The starting design is a 68-residue minibinder with two helices, and its target is the defective in cullin neddylation protein from asterids, possibly just one domain of it.

Target: MRKGNNKKGYSNPTSSSYSSASGRAVNEWEYYDQLYNTYANKSCGMIDPEGIERLCSDLQVAHTDVRILMLAWKMQAEKQGYFTLEEWRRGLKRLRADTIAKLKKALPELQQEVRRSTNILDFYTYAFKYCLTGMKKS

Starting design: GMLPGETKEKRKIRIQWYIEQAFLNFLESMSREFKEQGFNDKEIEKFQKFAIKELKKMIKELDKKLAQ

Predicted complex (target, then binder):
């Protein structure tokens, strides 16, 4: 058994792929990405209108509920009816919500945040711009 | 979900319609919240009137596409 090739000198594939220093970052995003993938369209790699409809259903919000726009605002989403992975990560990390249960729990706080005097005009401006993106591609 | 016989294109337009309706609903009810945050009545009316007018035009375009 003492073959002398003990694994304390265990060489890992430490080329940039594992960048052991970044293993934390991969774990940090793992659950956000898993949740994203349950809504994303495999063909385009984005959450699309179908995915948003399913998201609303899981969150138990009506499709015409302004809270879906508040989520888009938190993500700084650009294209009406679509969320990219980067947008999703940004928004949900800021909400500290990597599950549907946590996201539902975050909605009241998000509404309060939007209503603050420092945010309400920004939300209004954002939401108007977001809706305009649907006209450009008709 | 998807309506019977609905194409993917029509579903996309319907979801856009929902999003724009969500904003319209917000605009029609936002006076109290803007007032509580210190905006005066003239500012609030200006924001609502302009945005509601433009948004209703957007929704009307979607209605046309859905009727096709």
């Amino acid at each position: 058994m003492r073959k002398g090739n003990n694994k304390k000198g265990y060489s890992n594939p430490t080329s940039s792929s594992y960048s052991s220093a970044s293993g934390r970052a991969v774990n940090e995003w793992e659950y956000y990405d898993q949740l994203y993938n349950t809504y994303a369209n495999k063909s385009c790699g984005m959450i699309d209108p179908e995915g948003i409809e399913r998201l609303c259903s899981d969150l138990q919000v009506a499709h015409t509920d302004v809270r879906i726009l508040m989520l888009a605002w938190k993500m700084q989403a650009e294209k009406q009816g679509y969320f990219t992975l980067e947008e999703w990560r940004r928004g949900l990390k800021r909400l500290r919500a990597d599950t549907i249960a946590k996201l539902k729990k975050a909605l009241p706080e998000l509404q309060q945040e939007v209503r603050r005097s420092t945010n309400i005009l920004d939300f209004y401006t954002y939401a108007f711009k977001y809706c305009l993106t649907g006209m450009k591609k008709s | 979900g998807m309506l019977p016989g609905e194409t993917k294109e029509k579903r996309k337009i319907r979801i856009q319609w929902y999003i724009e309706q969500a904003f319209l609903n917000f605009l029609e009810s936002m006076s109290r919240e803007f007032k509580e945050q210190g905006f005066n009545d003239k500012e609030i009316e200006k924001f609502q009137k302009f945005a509601i007018k433009e948004l209703k035009k957007m929704i009307k375009e979607l209605d046309k596409k859905l009727a096709q």

The binder's first helix makes most of the contacts, running from target P49, E50 and E53, past T64 and Q80, to R115. Its middle lies against a hydrophobic face that includes target L69, I120, Y124, F128 and C131, part of which the second helix also covers. All structures here are computed models, and all binding outcomes are predictions drawn from them, not measurements.

## Step 1: R11I

Problem: What does R11I, early in the first helix, do to binding?

Solution: Predicted binding is much weaker. Binder R11 forms salt bridges with target E50 and E53, while the variant cannot be placed reliably. Isoleucine is short and nonpolar, and probably leaves those acids without a partner.

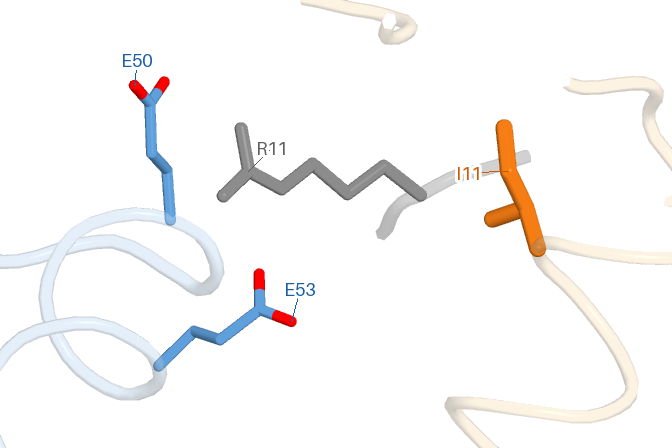
R11I overlaid on the earlier pose near E50 and E53, with the old side chain gray, the new one orange and target residues blue. In every panel, a dashed line is a polar contact in that particular model; the text follows the consensus of the predictions, so the two can differ.

## Step 2: R11Y

Problem: How does R11Y fare at the same position?

Solution: The modelled interaction gets stronger. The salt bridges go, but tyrosine rests against target E50 and E53 and hydrogen-bonds to E53. Reach and a polar tip seem to matter more than positive charge. R11Y joins the working design.

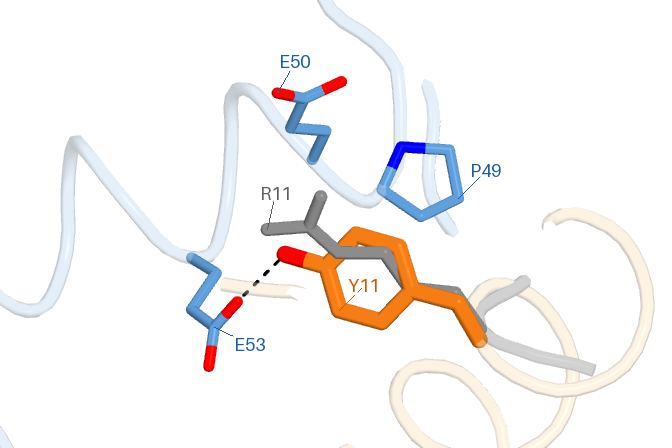
R11Y with target P49, E50 and E53.

## Step 3: E54Y

Problem: What follows from E54Y in the second helix?

Solution: It is expected to hurt. Binder E54 touches target F128, and tyrosine adds L132. Binder M30 also gains target I120, but F50 loses F128, L55 loses C131, and Q37 loses its hydrogen bond to the S117 backbone. The ring may unsettle its neighbours, and it is not kept.

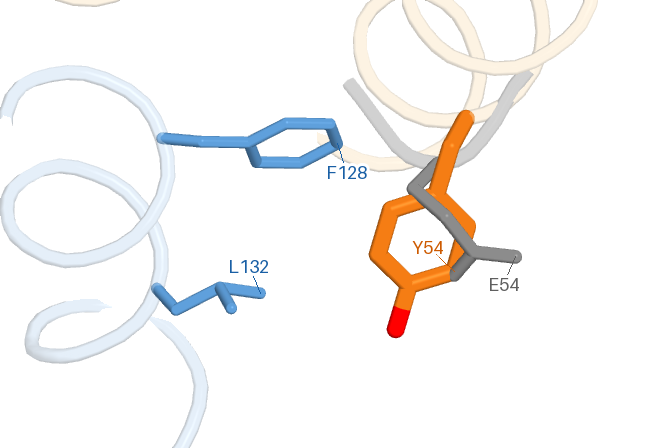
E54Y with target F128 and L132.

## Step 4: E20I

Problem: How does the first helix take E20I?

Solution: The result is a large predicted loss. Binder E20 hydrogen-bonds to target Q80 and lies against Q80 and C131. The variant has no dependable pose, plausibly because isoleucine's side chain cannot make that bond.

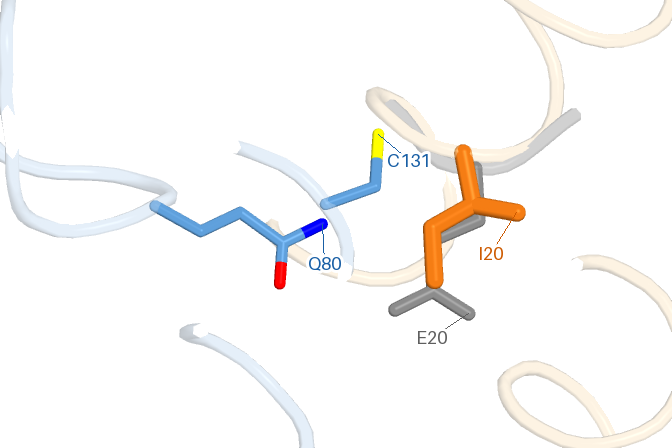
E20I with target Q80 and C131.

## Step 5: L55Y

Problem: What is the effect of L55Y in the second helix?

Solution: Predicted binding is sharply reduced. Binder L55 sits against target C131, whereas the tyrosine variant's placement is uncertain. A larger ring with a hydroxyl may not fit the space leucine fills.

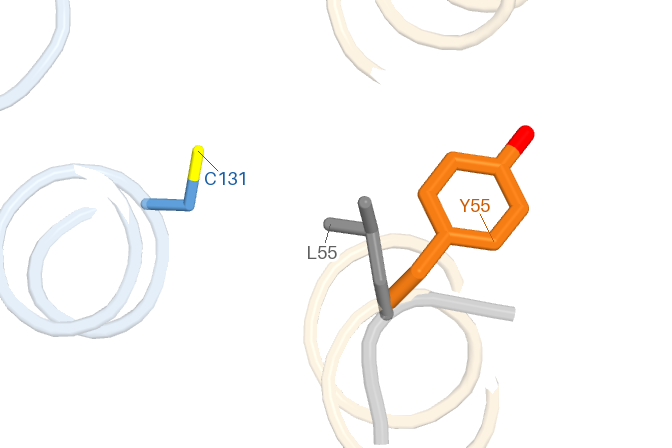
L55Y overlaid on the earlier pose beside target C131.

## Step 6: Q16H

Problem: What happens with Q16H in the first helix?

Solution: The modelled interaction gets far weaker. Binder Q16 hydrogen-bonds to target Q80 through both backbone and side chain, and also to the G134 backbone. Histidine yields no trustworthy complex. Although polar, its rigid ring probably cannot match the geometry of glutamine's amide.

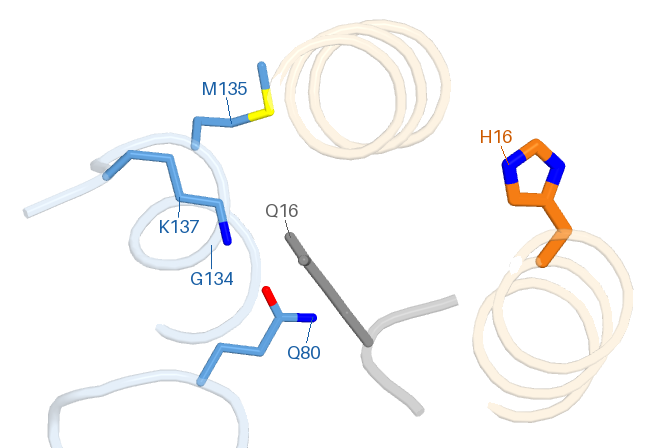
Q16H overlaid on the earlier pose near target Q80, G134, M135 and K137.

## Step 7: E54W

Problem: How does E54W compare with the working design?

Solution: It is expected to hurt badly. Binder E54 rests on target F128, but with tryptophan the model finds no reliable arrangement. This larger ring does worse than tyrosine, suggesting limited room despite the hydrophobic surface nearby.

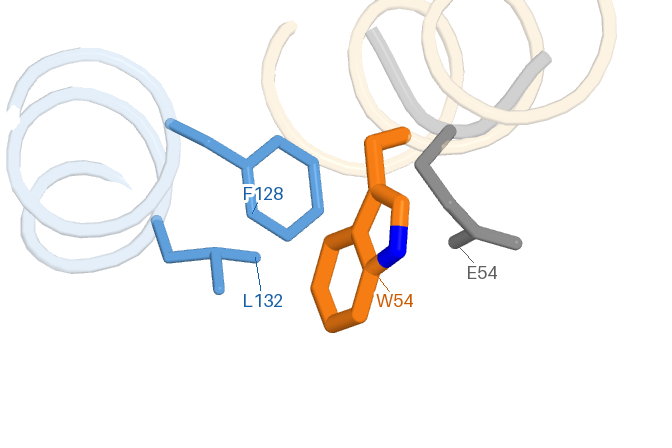
E54W overlaid on the earlier pose beside target F128 and L132.

## Step 8: E61D

Problem: What does E61D, late in the second helix, change?

Solution: Predicted binding is essentially unchanged. Neither acid keeps a steady contact with the target. Elsewhere, binder F34 meets target Y124 and Q37 meets I120, while binder R32 comes near the like-charged R115. The swap is not carried forward.

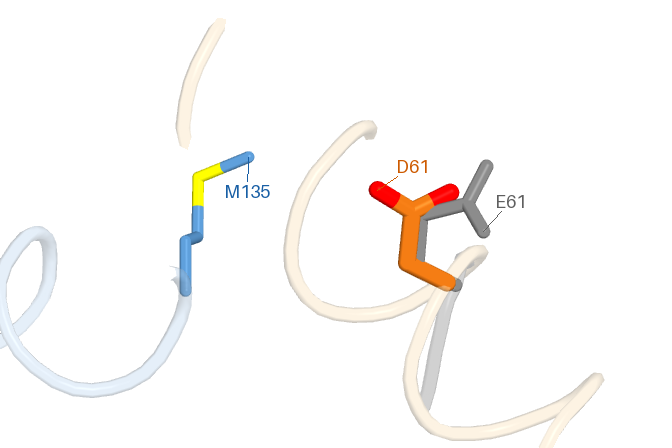
E61D with target M135.

## Step 9: E33D

Problem: What comes of E33D, late in the first helix?

Solution: Predicted binding is improved. Aspartate keeps glutamate's contact and salt bridge with target R115. Binder F26 and F34 gain contact with target Y124, and Q37 with I120. The shorter acid may let the helix settle closer, although the last two contacts also appeared with the neutral E61D. The working design is now R11Y + E33D.

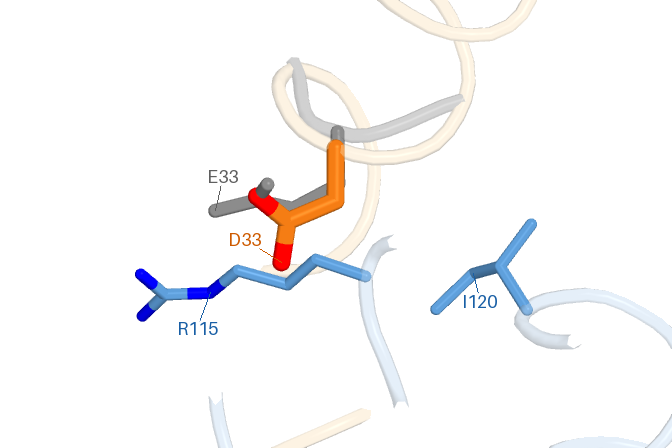
E33D with target R115 and I120.

## Step 10: I15S

Problem: Where does I15S, in the first helix, leave binding?

Solution: Predicted binding is weaker. Binder I15 covers target P49 and E53, whereas serine reaches only P49. Binder Y11 shifts its packing from E53 toward P49, K12 loses P49, and Q16 loses its backbone bond to Q80. New contacts from binder Q16 to G134 and F23 to Y124 apparently cannot make up for the lost bulk, so I15 stays.

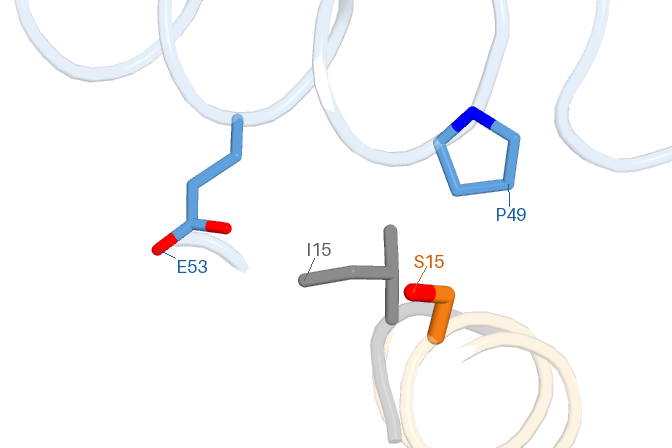
I15S with target P49 and E53.

## Step 11: Q48E

Problem: How does the design respond to Q48E in the second helix?

Solution: The modelled interaction gets much weaker. Neither residue steadily touches the target. Binder Q16 gains contact with target G134 and F26 loses Y124, but these small changes do not explain so large a drop.

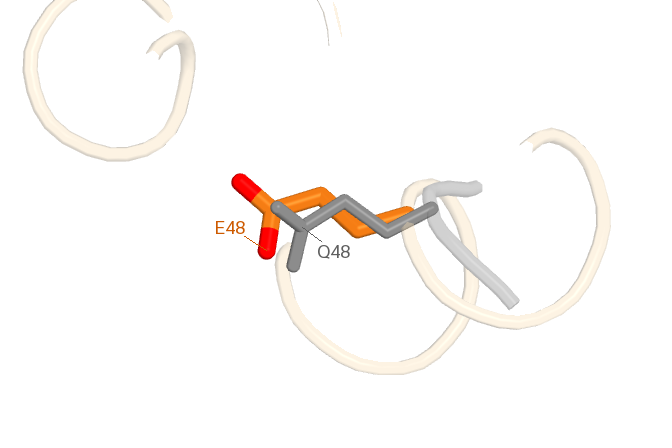
Q48E, with no target residue close enough to draw.

## Step 12: Q16T

Problem: What does Q16T do?

Solution: It brings a large predicted loss. Binder Q16 links target Q80 and the G134 backbone, and the threonine variant has no dependable placement. Threonine can hydrogen-bond, but is probably too short to span these partners.

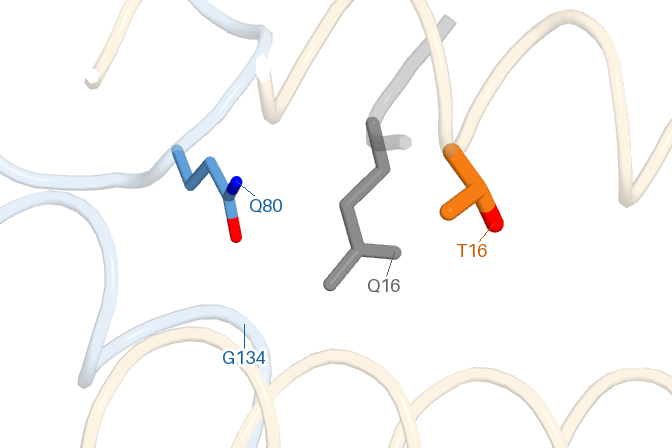
Q16T overlaid on the earlier pose near target Q80 and G134.

## Step 13: Q16S

Problem: And how does Q16S fare?

Solution: Predicted binding is greatly reduced, and the pose is again uncertain. Serine lacks threonine's branch, so branching alone is an unlikely explanation. Together with histidine, these results suggest that target Q80 and G134 need glutamine's particular length and amide.

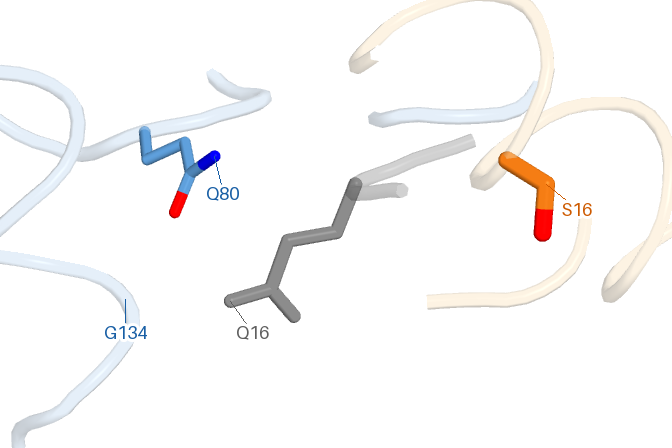
Q16S overlaid on the earlier pose near target Q80 and G134.

## Step 14: A22M

Problem: What follows from A22M, midway along the first helix?

Solution: This swap is expected to hurt considerably. Binder A22 nestles against target T64 and L69, while methionine touches T64 and V66 and the whole binder shifts. Binder K12 loses target P49, I15 loses E53, and Q16 loses its backbone bond to Q80. The longer side chain probably wedges the helix out of place.

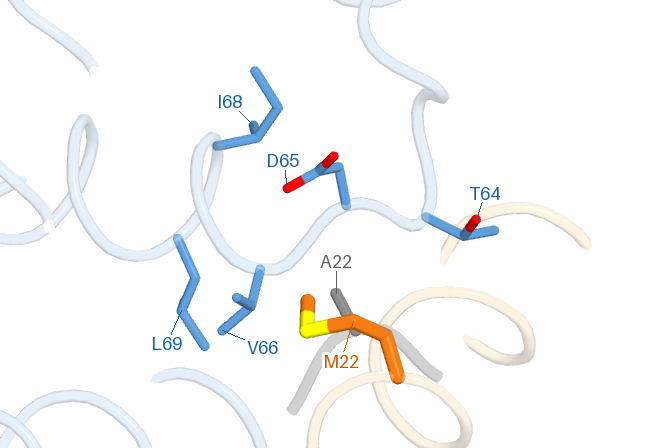
A22M with target T64, D65, V66, I68 and L69.

## Step 15: D33F

Problem: What is the effect of D33F?

Solution: Predicted binding is far weaker. Binder D33 pairs with target R115, while phenylalanine gives no reliable complex. Both acids tried here form that salt bridge, so losing the charge is a likely cause, perhaps along with added bulk.

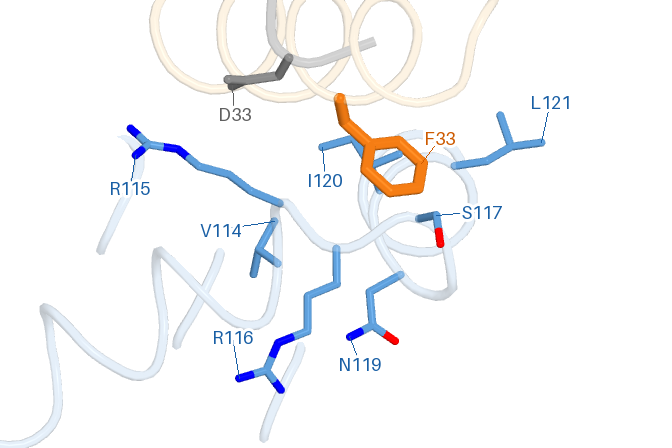
D33F overlaid on the earlier pose near target R115, S117, I120 and their neighbours.

## Step 16: Y11L

Problem: How does Y11L compare with the working design?

Solution: The modelled interaction weakens sharply. Binder Y11 lies against target E50 and E53 and hydrogen-bonds to E53, but the leucine variant cannot be positioned with confidence. Like isoleucine, it lacks the polar tip that arginine and tyrosine offer these acids.

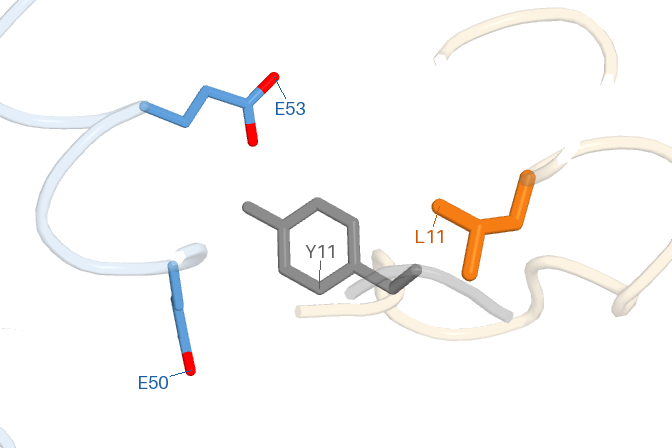
Y11L overlaid on the earlier pose near target E50 and E53.

## Step 17: I15E

Problem: What happens with I15E?

Solution: The predicted loss is large. Binder I15 covers target P49 and E53, and glutamate leaves the pose uncertain. Like serine it gives up hydrophobic surface, and likely repulsion from E53 could explain why it does worse.

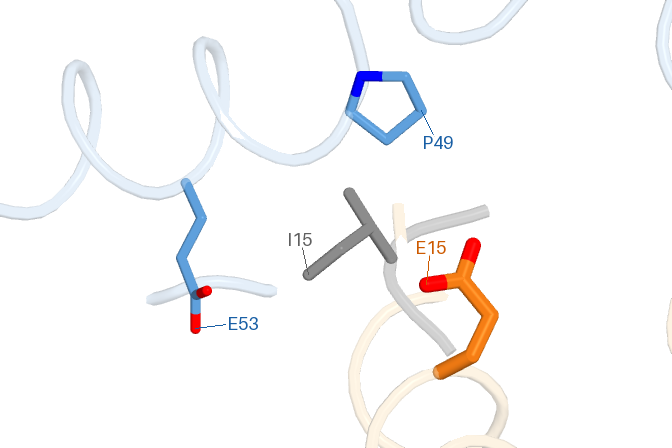
I15E overlaid on the earlier pose near target P49 and E53.

## What the target wants

The best design overall carries R11Y + E33D. Its predicted binding is much stronger than the starting design's, and its interface is modelled with confidence.

Final design: GMLPGETKEKYKIRIQWYIEQAFLNFLESMSRDFKEQGFNDKEIEKFQKFAIKELKKMIKELDKKLAQ

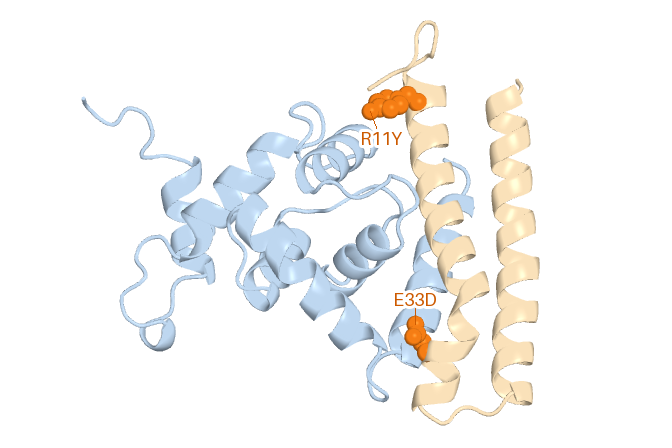
The whole final complex, with the target pale blue, the binder pale orange and side chains that differ from the start as orange spheres.

The predictions favor a hydrophobic centre with well-matched polar contacts around it. Binder I19, F23, F26, M30, F34, F47 and M58 cover the target face that includes L69, I120, Y124, F128 and C131, although none was swapped to test its contribution.

At binder position 11, they favor a long side chain with a polar tip for target E53, tyrosine ahead of arginine. Position 15 prefers hydrophobic isoleucine over target P49 and E53. Binder Q16 and E20 supply hydrogen bonds to target Q80, with Q16 also reaching G134. Position 22 prefers small alanine against target T64 and L69, and position 33 an acid for target R115, aspartate ahead of glutamate.

The predictions argue against purely nonpolar side chains at binder positions 11, 20 and 33, serine or glutamate at 15, and histidine or short hydroxyl residues at 16. They also disfavor extra bulk at 22 and aromatic rings at 54 and 55. Even positions without steady target contact need care: E61D is predicted to be neutral, but Q48E to weaken binding greatly.